The only tryptophan of the target, a DUF1844 domain-containing protein from an Armatimonadota bacterium, lay toward one end of the binding site. From there the site ran along helices rich in methionine and leucine to a group of acidic side chains.

Target sequence: MANEQQARPADVNEILMEMTQLMATMAWQKMGLQPDMATGQIHKDVQQAKTAVDVAAALAGFLEPQLDDDDRRQLRNMVSDLRINYVQQAGEGR

The starting design was a 65-residue minibinder with two helices joined by a loop: MRELEILLEQLLNFLRFFRIVAKFYRRNGSDDDPDRREYFVDFLEEQVRVALKEFLKELRKLIKQ

A model of the two together, with the target as the first chain:
């Protein structure tokens, strides 16, 4: 009976995965590299991009101990890509 | 050229993260939960679709279509 078509208790680490994904998405949007999800248009805001990148990196840091070595490396690469692109976009928009 | 590389990295990052999350859901037994699967698949699919759309848009500019 249990678990059949029933909602599960929320798992903090699954929520961390979702939050990390959302912040990474917001970072790309605020860098001006994806359309804003609310308007469908480019709305670059490098100050908000920095916030989103920093939050994504912090959330990813809480996930790393729970990942195997390969997945941890891929997550670190994702965060590195966000930071590199943020620096580039913050320098270009000046 | 540089914009195309950035958009490709976005797409690859979303796909890589999708793999990580899917593995984690499987270990937790959450991949059998239709509500969790539907939410996650829909959200990630939309992000991949948007990233692909932007990539193709920049590719068309490069080849002048």
């Amino acid at each position: 009976m249990a678990n059949e078509q029933q909602a599960r208790p929320a798992d903090v680490n699954e929520i961390l995965m979702e939050m990390t994904q959302l912040m990474a998405t917001m970072a790309w949007q605020k860098m001006g590299l994806q359309p804003d999800m609310a308007t469908g248009q480019i709305h670059k805001d490098v100050q908000q991009a920095k916030t989103a990148v920093d939050v994504a990196a912090a959330l990813a840091g809480f996930l790393e101990p729970q990942l195997d070595d390969d997945d941890r490396r891929q997550l670190r690469n994702m965060v590195s890509d966000l930071r590199i692109n943020y620096v580039q976009q913050a320098g270009e928009g000046r | 050229m540089r914009e195309l590389e950035i958009l490709l990295e976005q797409l690859l990052n979303f796909l890589r993260f999708f793999r990580i999350v899917a593995k984690f859901y499987r270990r937790n037994g959450s991949d059998d939960d239709p509500d969790r699967r539907e939410y996650f698949v829909d959200f990630l699919e939309e992000q991949v679709r948007v990233a692909l759309k932007e990539f193709l848009k920049e590719l068309r500019k490069l080849i002048k279509q």

All structures and outcomes here came from a structural model, so they are plausible predictions that no experiment has checked. Each design was made from the baseline, meaning the best design up to that point, and compared with it. All substitutions were in the binder.

## Design 1: Q10L and F14D

Q10L and F14D, both in the first helix, left the prediction about level. L10 stayed against target W28, L33 and Q34 but gave up the glutamine's hydrogen bonds, while D14 lost the phenylalanine's contacts with target Q21, T25 and W28. A benefit at one position may have offset a cost at the other. Neither substitution was kept.

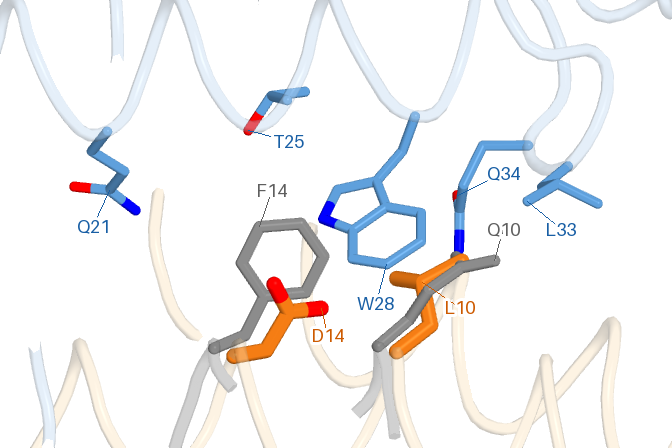
Q10L and F14D, with old side chains in gray, new ones in orange, and target Q21, T25, W28, L33 and Q34 in blue. Only one of the repeated predictions is pictured each time, with dashes for its possible hydrogen bonds; the text goes by what most predictions agree on, which may be fewer bonds.

## Design 2: F17D, K23M and N28Q

The combination of F17D, K23M and N28Q was disfavored by the calculation and dropped. In the baseline, F17 sat among target M17, L75 and M78, K23 paired with target D68 and D71, and N28 hydrogen-bonded to target R8, D11 and E14. The variant could not be placed reliably. A charge in that nonpolar pocket was a likely cause, though the other substitutions may have contributed.

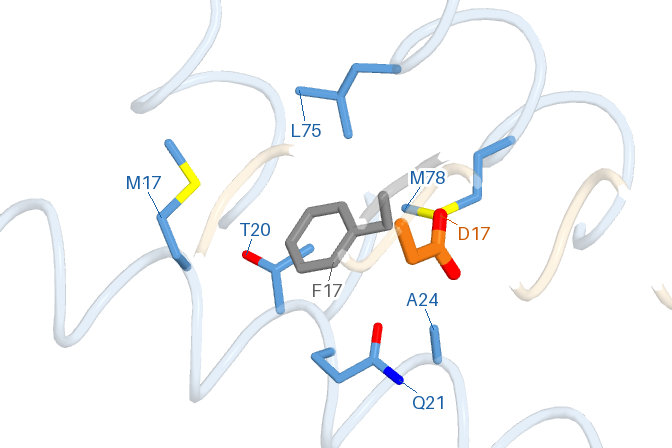
F17D laid onto the baseline's pose, among target M17, T20, Q21, L75 and M78.

## Design 3: F14A and F24E

F14A with F24E came out behind in the prediction, and the baseline stood. No dependable binding arrangement emerged. The pair removed rings that had rested against target W28 and M17, respectively, and E24 would have brought a negative charge near target E14. Since design 1 had tolerated losing F14, position 24 was the likelier problem.

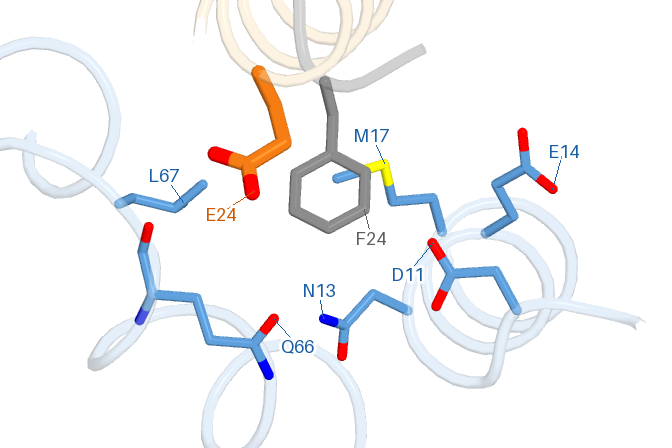
F24E beside target D11, N13, E14 and M17.

## Design 4: F17Y and R36L

F17Y and R36L made little predicted difference and were not retained. Y17 kept the pocket contacts and added a hydrogen bond to the backbone of target M17. On the second helix, L36 gave up the arginine's salt bridges to target E14 and E18. The pocket apparently accepted tyrosine, but any benefit could have been masked by those lost charge pairs.

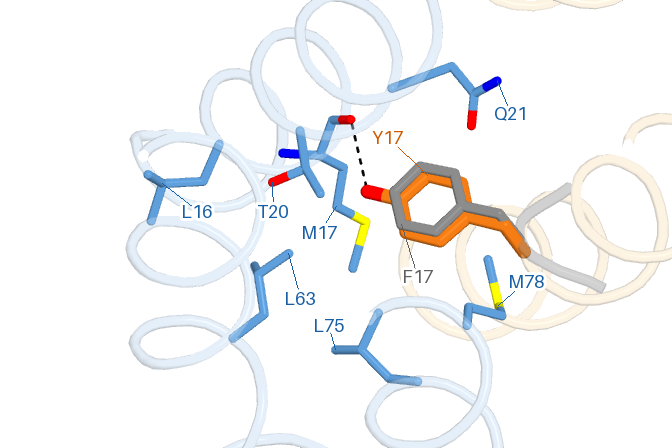
F17Y among target M17, T20, Q21, L63, L75 and M78.

## Design 5: F17H

With F17H alone, the design was predicted to bind more weakly and was set aside. The model no longer settled on a credible complex. Histidine is smaller and more polar than phenylalanine and lacks the benzene ring that tyrosine preserves, so it probably made a poor partner for target M17, L75 and M78.

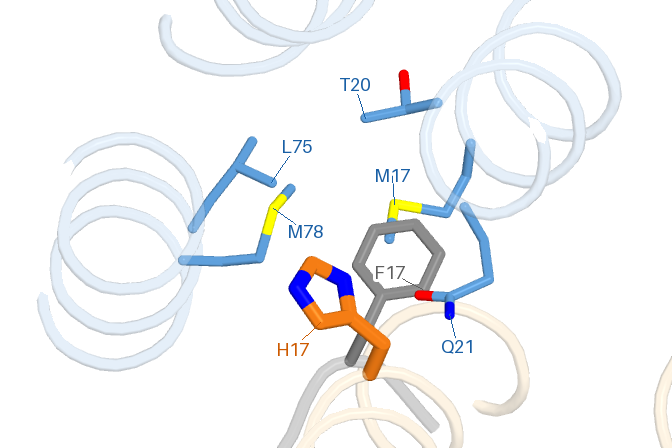
F17H with target M17, T20, Q21, L75 and M78.

## Design 6: E3Y and F24Y

E3Y and F24Y, at opposite ends of the first helix, gave a predicted gain and formed the new baseline. E3 had made no lasting contact, whereas Y3 lay against target L33. Y24 preserved the ring's contacts with target N13, E14 and M17 and added hydrogen bonds to target D11 and N13. Either the extra nonpolar coverage or the hydroxyl at a polar edge could have supplied the gain.

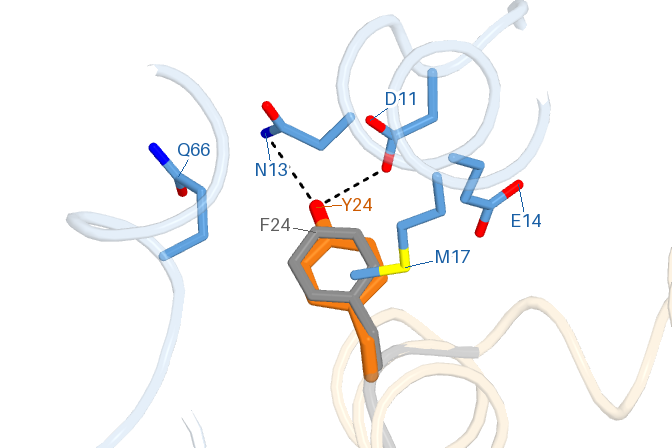
F24Y beside target D11, N13, E14 and M17.

## Design 7: R16K and I20L

R16K and I20L produced a predicted loss and were discarded. R16 had only grazed target Q74 and M78, while I20 had fitted against target L67 and D71. The variant's position on the target was uncertain. Both substitutions preserved chemical class, which suggested that side-chain shape mattered along this stretch of the first helix.

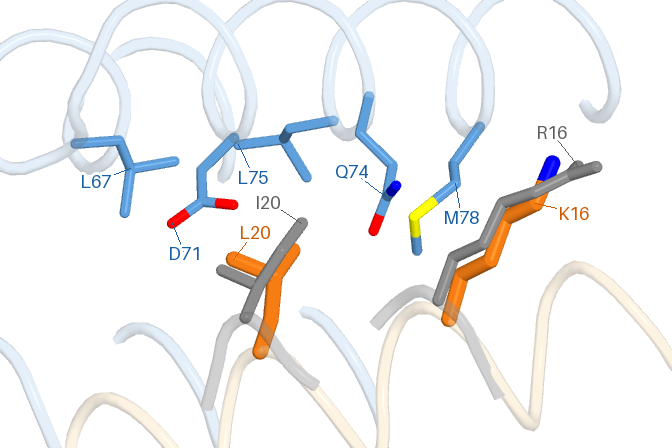
I20L and R16K near target L67, D71, Q74, L75 and M78.

## Design 8: I20M

I20M by itself was expected to make a weaker binder, so isoleucine stayed. Again there was no trustworthy complex to inspect. Methionine is also hydrophobic, but longer and more flexible, and the space beside target L67 and D71 may have suited a compact side chain branched close to the backbone.

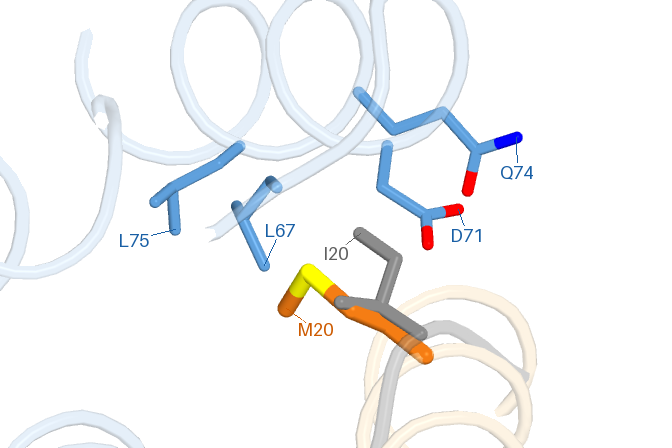
I20M facing target L67, D71, Q74 and L75.

## Design 9: Q10I

Q10I came out far ahead in the prediction and entered the baseline. The glutamine had touched target W28 and hydrogen-bonded to target Q34 and the L33 backbone. Isoleucine exchanged those bonds for close packing against the same residues, and binder F14 regained contact with target T25. Covering this patch with a well-fitting nonpolar group seemed worth more than the hydrogen bonds. Leucine might have helped similarly in design 1, where F14D confounded the comparison.

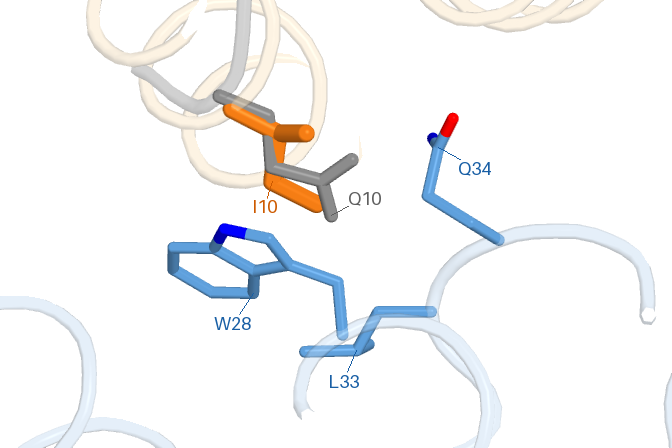
Q10I against target W28, L33 and Q34.

## Design 10: E9L and D32S

E9L and D32S were favored by the calculation, and both were carried forward. E9 had hydrogen-bonded to target N85 but held its negative charge close to target D81. Leucine kept the D81 contact without that repulsion. In the loop, where D32 had no stable partner, S32 hydrogen-bonded to target E14. Removing acids near an acidic surface plausibly helped, though the two effects were not separated.

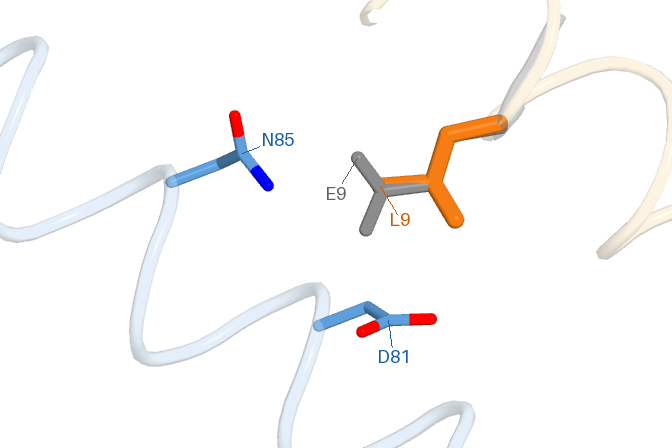
E9L next to target D81 and N85.

## Design 11: E45R and E54F

E45R and E54F, in the second helix, fell behind in the prediction and were left out. Position 45 had no persistent target contact before or after. F54 extended the glutamate's contact with target P35 to Q34 and I42, while binder Y24 and F43 lost touch with target D11 and M37, respectively. The larger side chain may have disturbed the fit elsewhere.

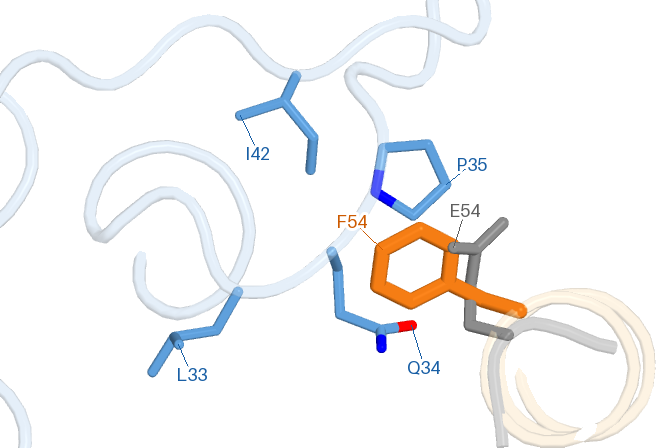
E54F near target L33, Q34, P35 and I42.

## Design 12: L44S

L44S brought a predicted loss, leaving the baseline unchanged. Leucine had leaned on target Q21 from the second helix, and serine hydrogen-bonded to it instead. Some contacts appeared elsewhere, but binder F14 lost target Q21 and binder F17 lost target L63. Serine's small size or low helix propensity could have loosened the surrounding structure.

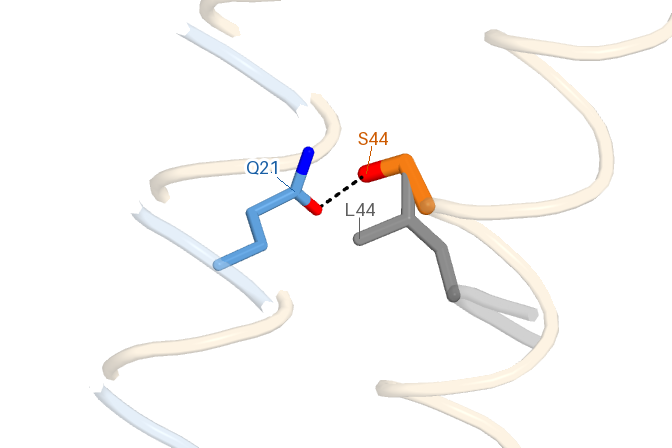
L44S beside target Q21.

## Design 13: K23R and E54F

The calculation disfavored K23R with E54F, and the pair was not adopted. R23 reproduced the lysine's salt bridges to target D68 and D71. F54 again reached target Q34, P35 and I42, and the same contacts with target D11 and M37 disappeared as in design 11. The repetition pointed toward E54F, although it was never tried alone.

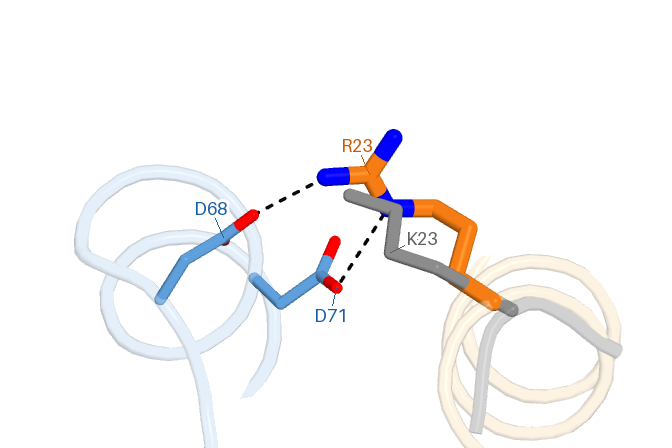
K23R with target D68 and D71.

## Design 14: L9I and L44E

L9I and L44E were predicted to bind about as well as the baseline, which stayed in place. I9 met target D81 as leucine had, while E44 retained only a glancing contact with target Q21. Close packing from position 44 therefore appeared dispensable, at least with a side chain longer than serine.

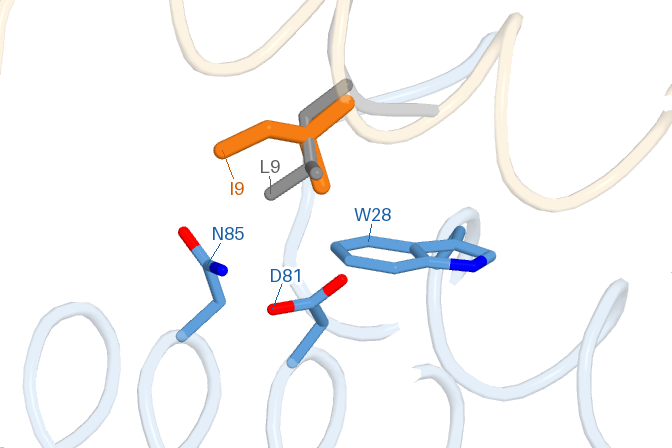
L9I near target W28, D81 and N85.

## Design 15: I6L and E54D

I6L and E54D led to a large predicted loss and were rejected. L6 still lay against target L33, and the shorter D54 only brushed target Q34 and P35, where glutamate had rested on the proline. These modest contact changes did not explain the size of the loss.

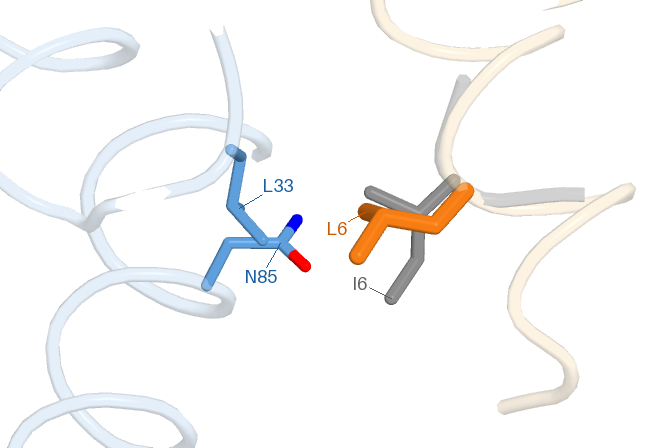
I6L with target L33 and N85.

## Design 16: I10M, R19I and Y25R

With I10M, R19I and Y25R, the design was expected to be a much weaker binder and went no further. M10 still contacted target W28, L33 and Q34. I19 lost the arginine's salt bridge to target D70, while R25 added one to target E14, which the tyrosine had only touched. A more flexible side chain at position 10, the lost charge pair or the missing ring could each have contributed.

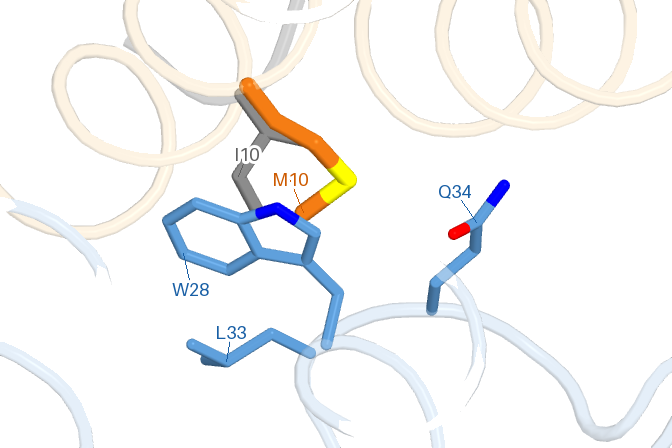
I10M against target W28, L33 and Q34.

## Design 17: K23R, D31A and L44Q

With K23R, D31A and L44Q, the design was predicted to bind more tightly and became the baseline. R23 maintained the salt bridges to target D68 and D71, loop position 31 remained at the fringe of the interface, and Q44 touched target Q21 more lightly than leucine had. Elsewhere, binder I20 reached target L75, binder Y25 reached target M17, and binder R27 paired with target D71. Better seating of the first helix or the removal of another acid may have helped, but no single substitution could be credited.

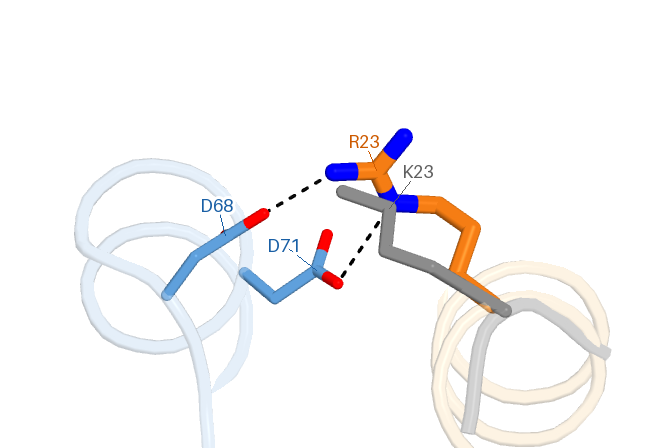
K23R facing target D68 and D71.

## Design 18: I20A, A31F and R36N

I20A, A31F and R36N together came out behind in the prediction and were not kept. A20 still touched target D71 but no longer reached L67 or L75, and N36 lost the arginine's contact with target I15 and its salt bridge to target E18. F31 gained packing and a backbone hydrogen bond with target E14, apparently too little to compensate.

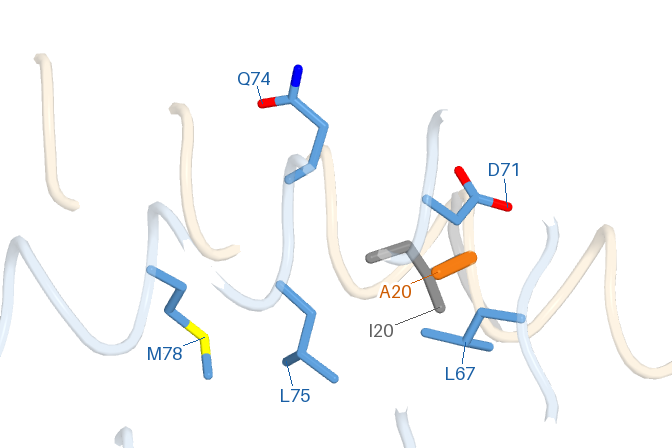
I20A among target L67, D71, Q74, L75 and M78.

## The final design and the target's preferences

Design 17 was the best overall and came out far ahead of the start in the prediction, with a confidently modelled interface. It carried E3Y, E9L, Q10I, K23R, F24Y, D31A, D32S and L44Q.

Final sequence: MRYLEILLLILLNFLRFFRIVARYYRRNGSASDPDRREYFVDFQEEQVRVALKEFLKELRKLIKQ

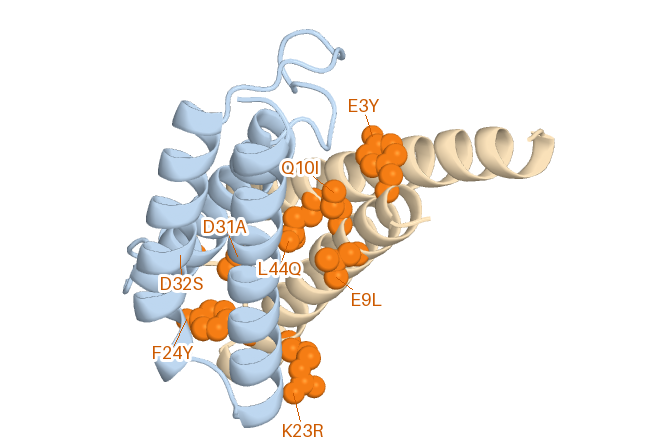
The final complex, with the target in pale blue, the binder in pale orange and side chains that differ from the start as orange spheres.

The predictions favored a first helix with a closely fitted nonpolar face. The clearest preferences were isoleucine at binder position 10 against target W28, L33 and Q34, phenylalanine or possibly tyrosine at 17 among target M17, L75 and M78, and isoleucine at 20 beside target L67 and L75. Tyrosines at 3 and 24 were favored as a pair. The second helix added F40 and F43 around target Q21.

Around that face, the favored designs placed positive side chains at 19, 23 and 27 near target D68 and D71, and at 36 near target E18. They had uncharged residues in place of acids at 9, 31 and 32, although the evidence on charge came from combined substitutions.

The predictions argued against histidine or aspartate at 17, reshaping I20, serine at 44 and, less certainly, an acid at 24 or replacing I6 or E54. Extra contacts at the edges did not guarantee a predicted gain, and even chemically conservative substitutions could be costly.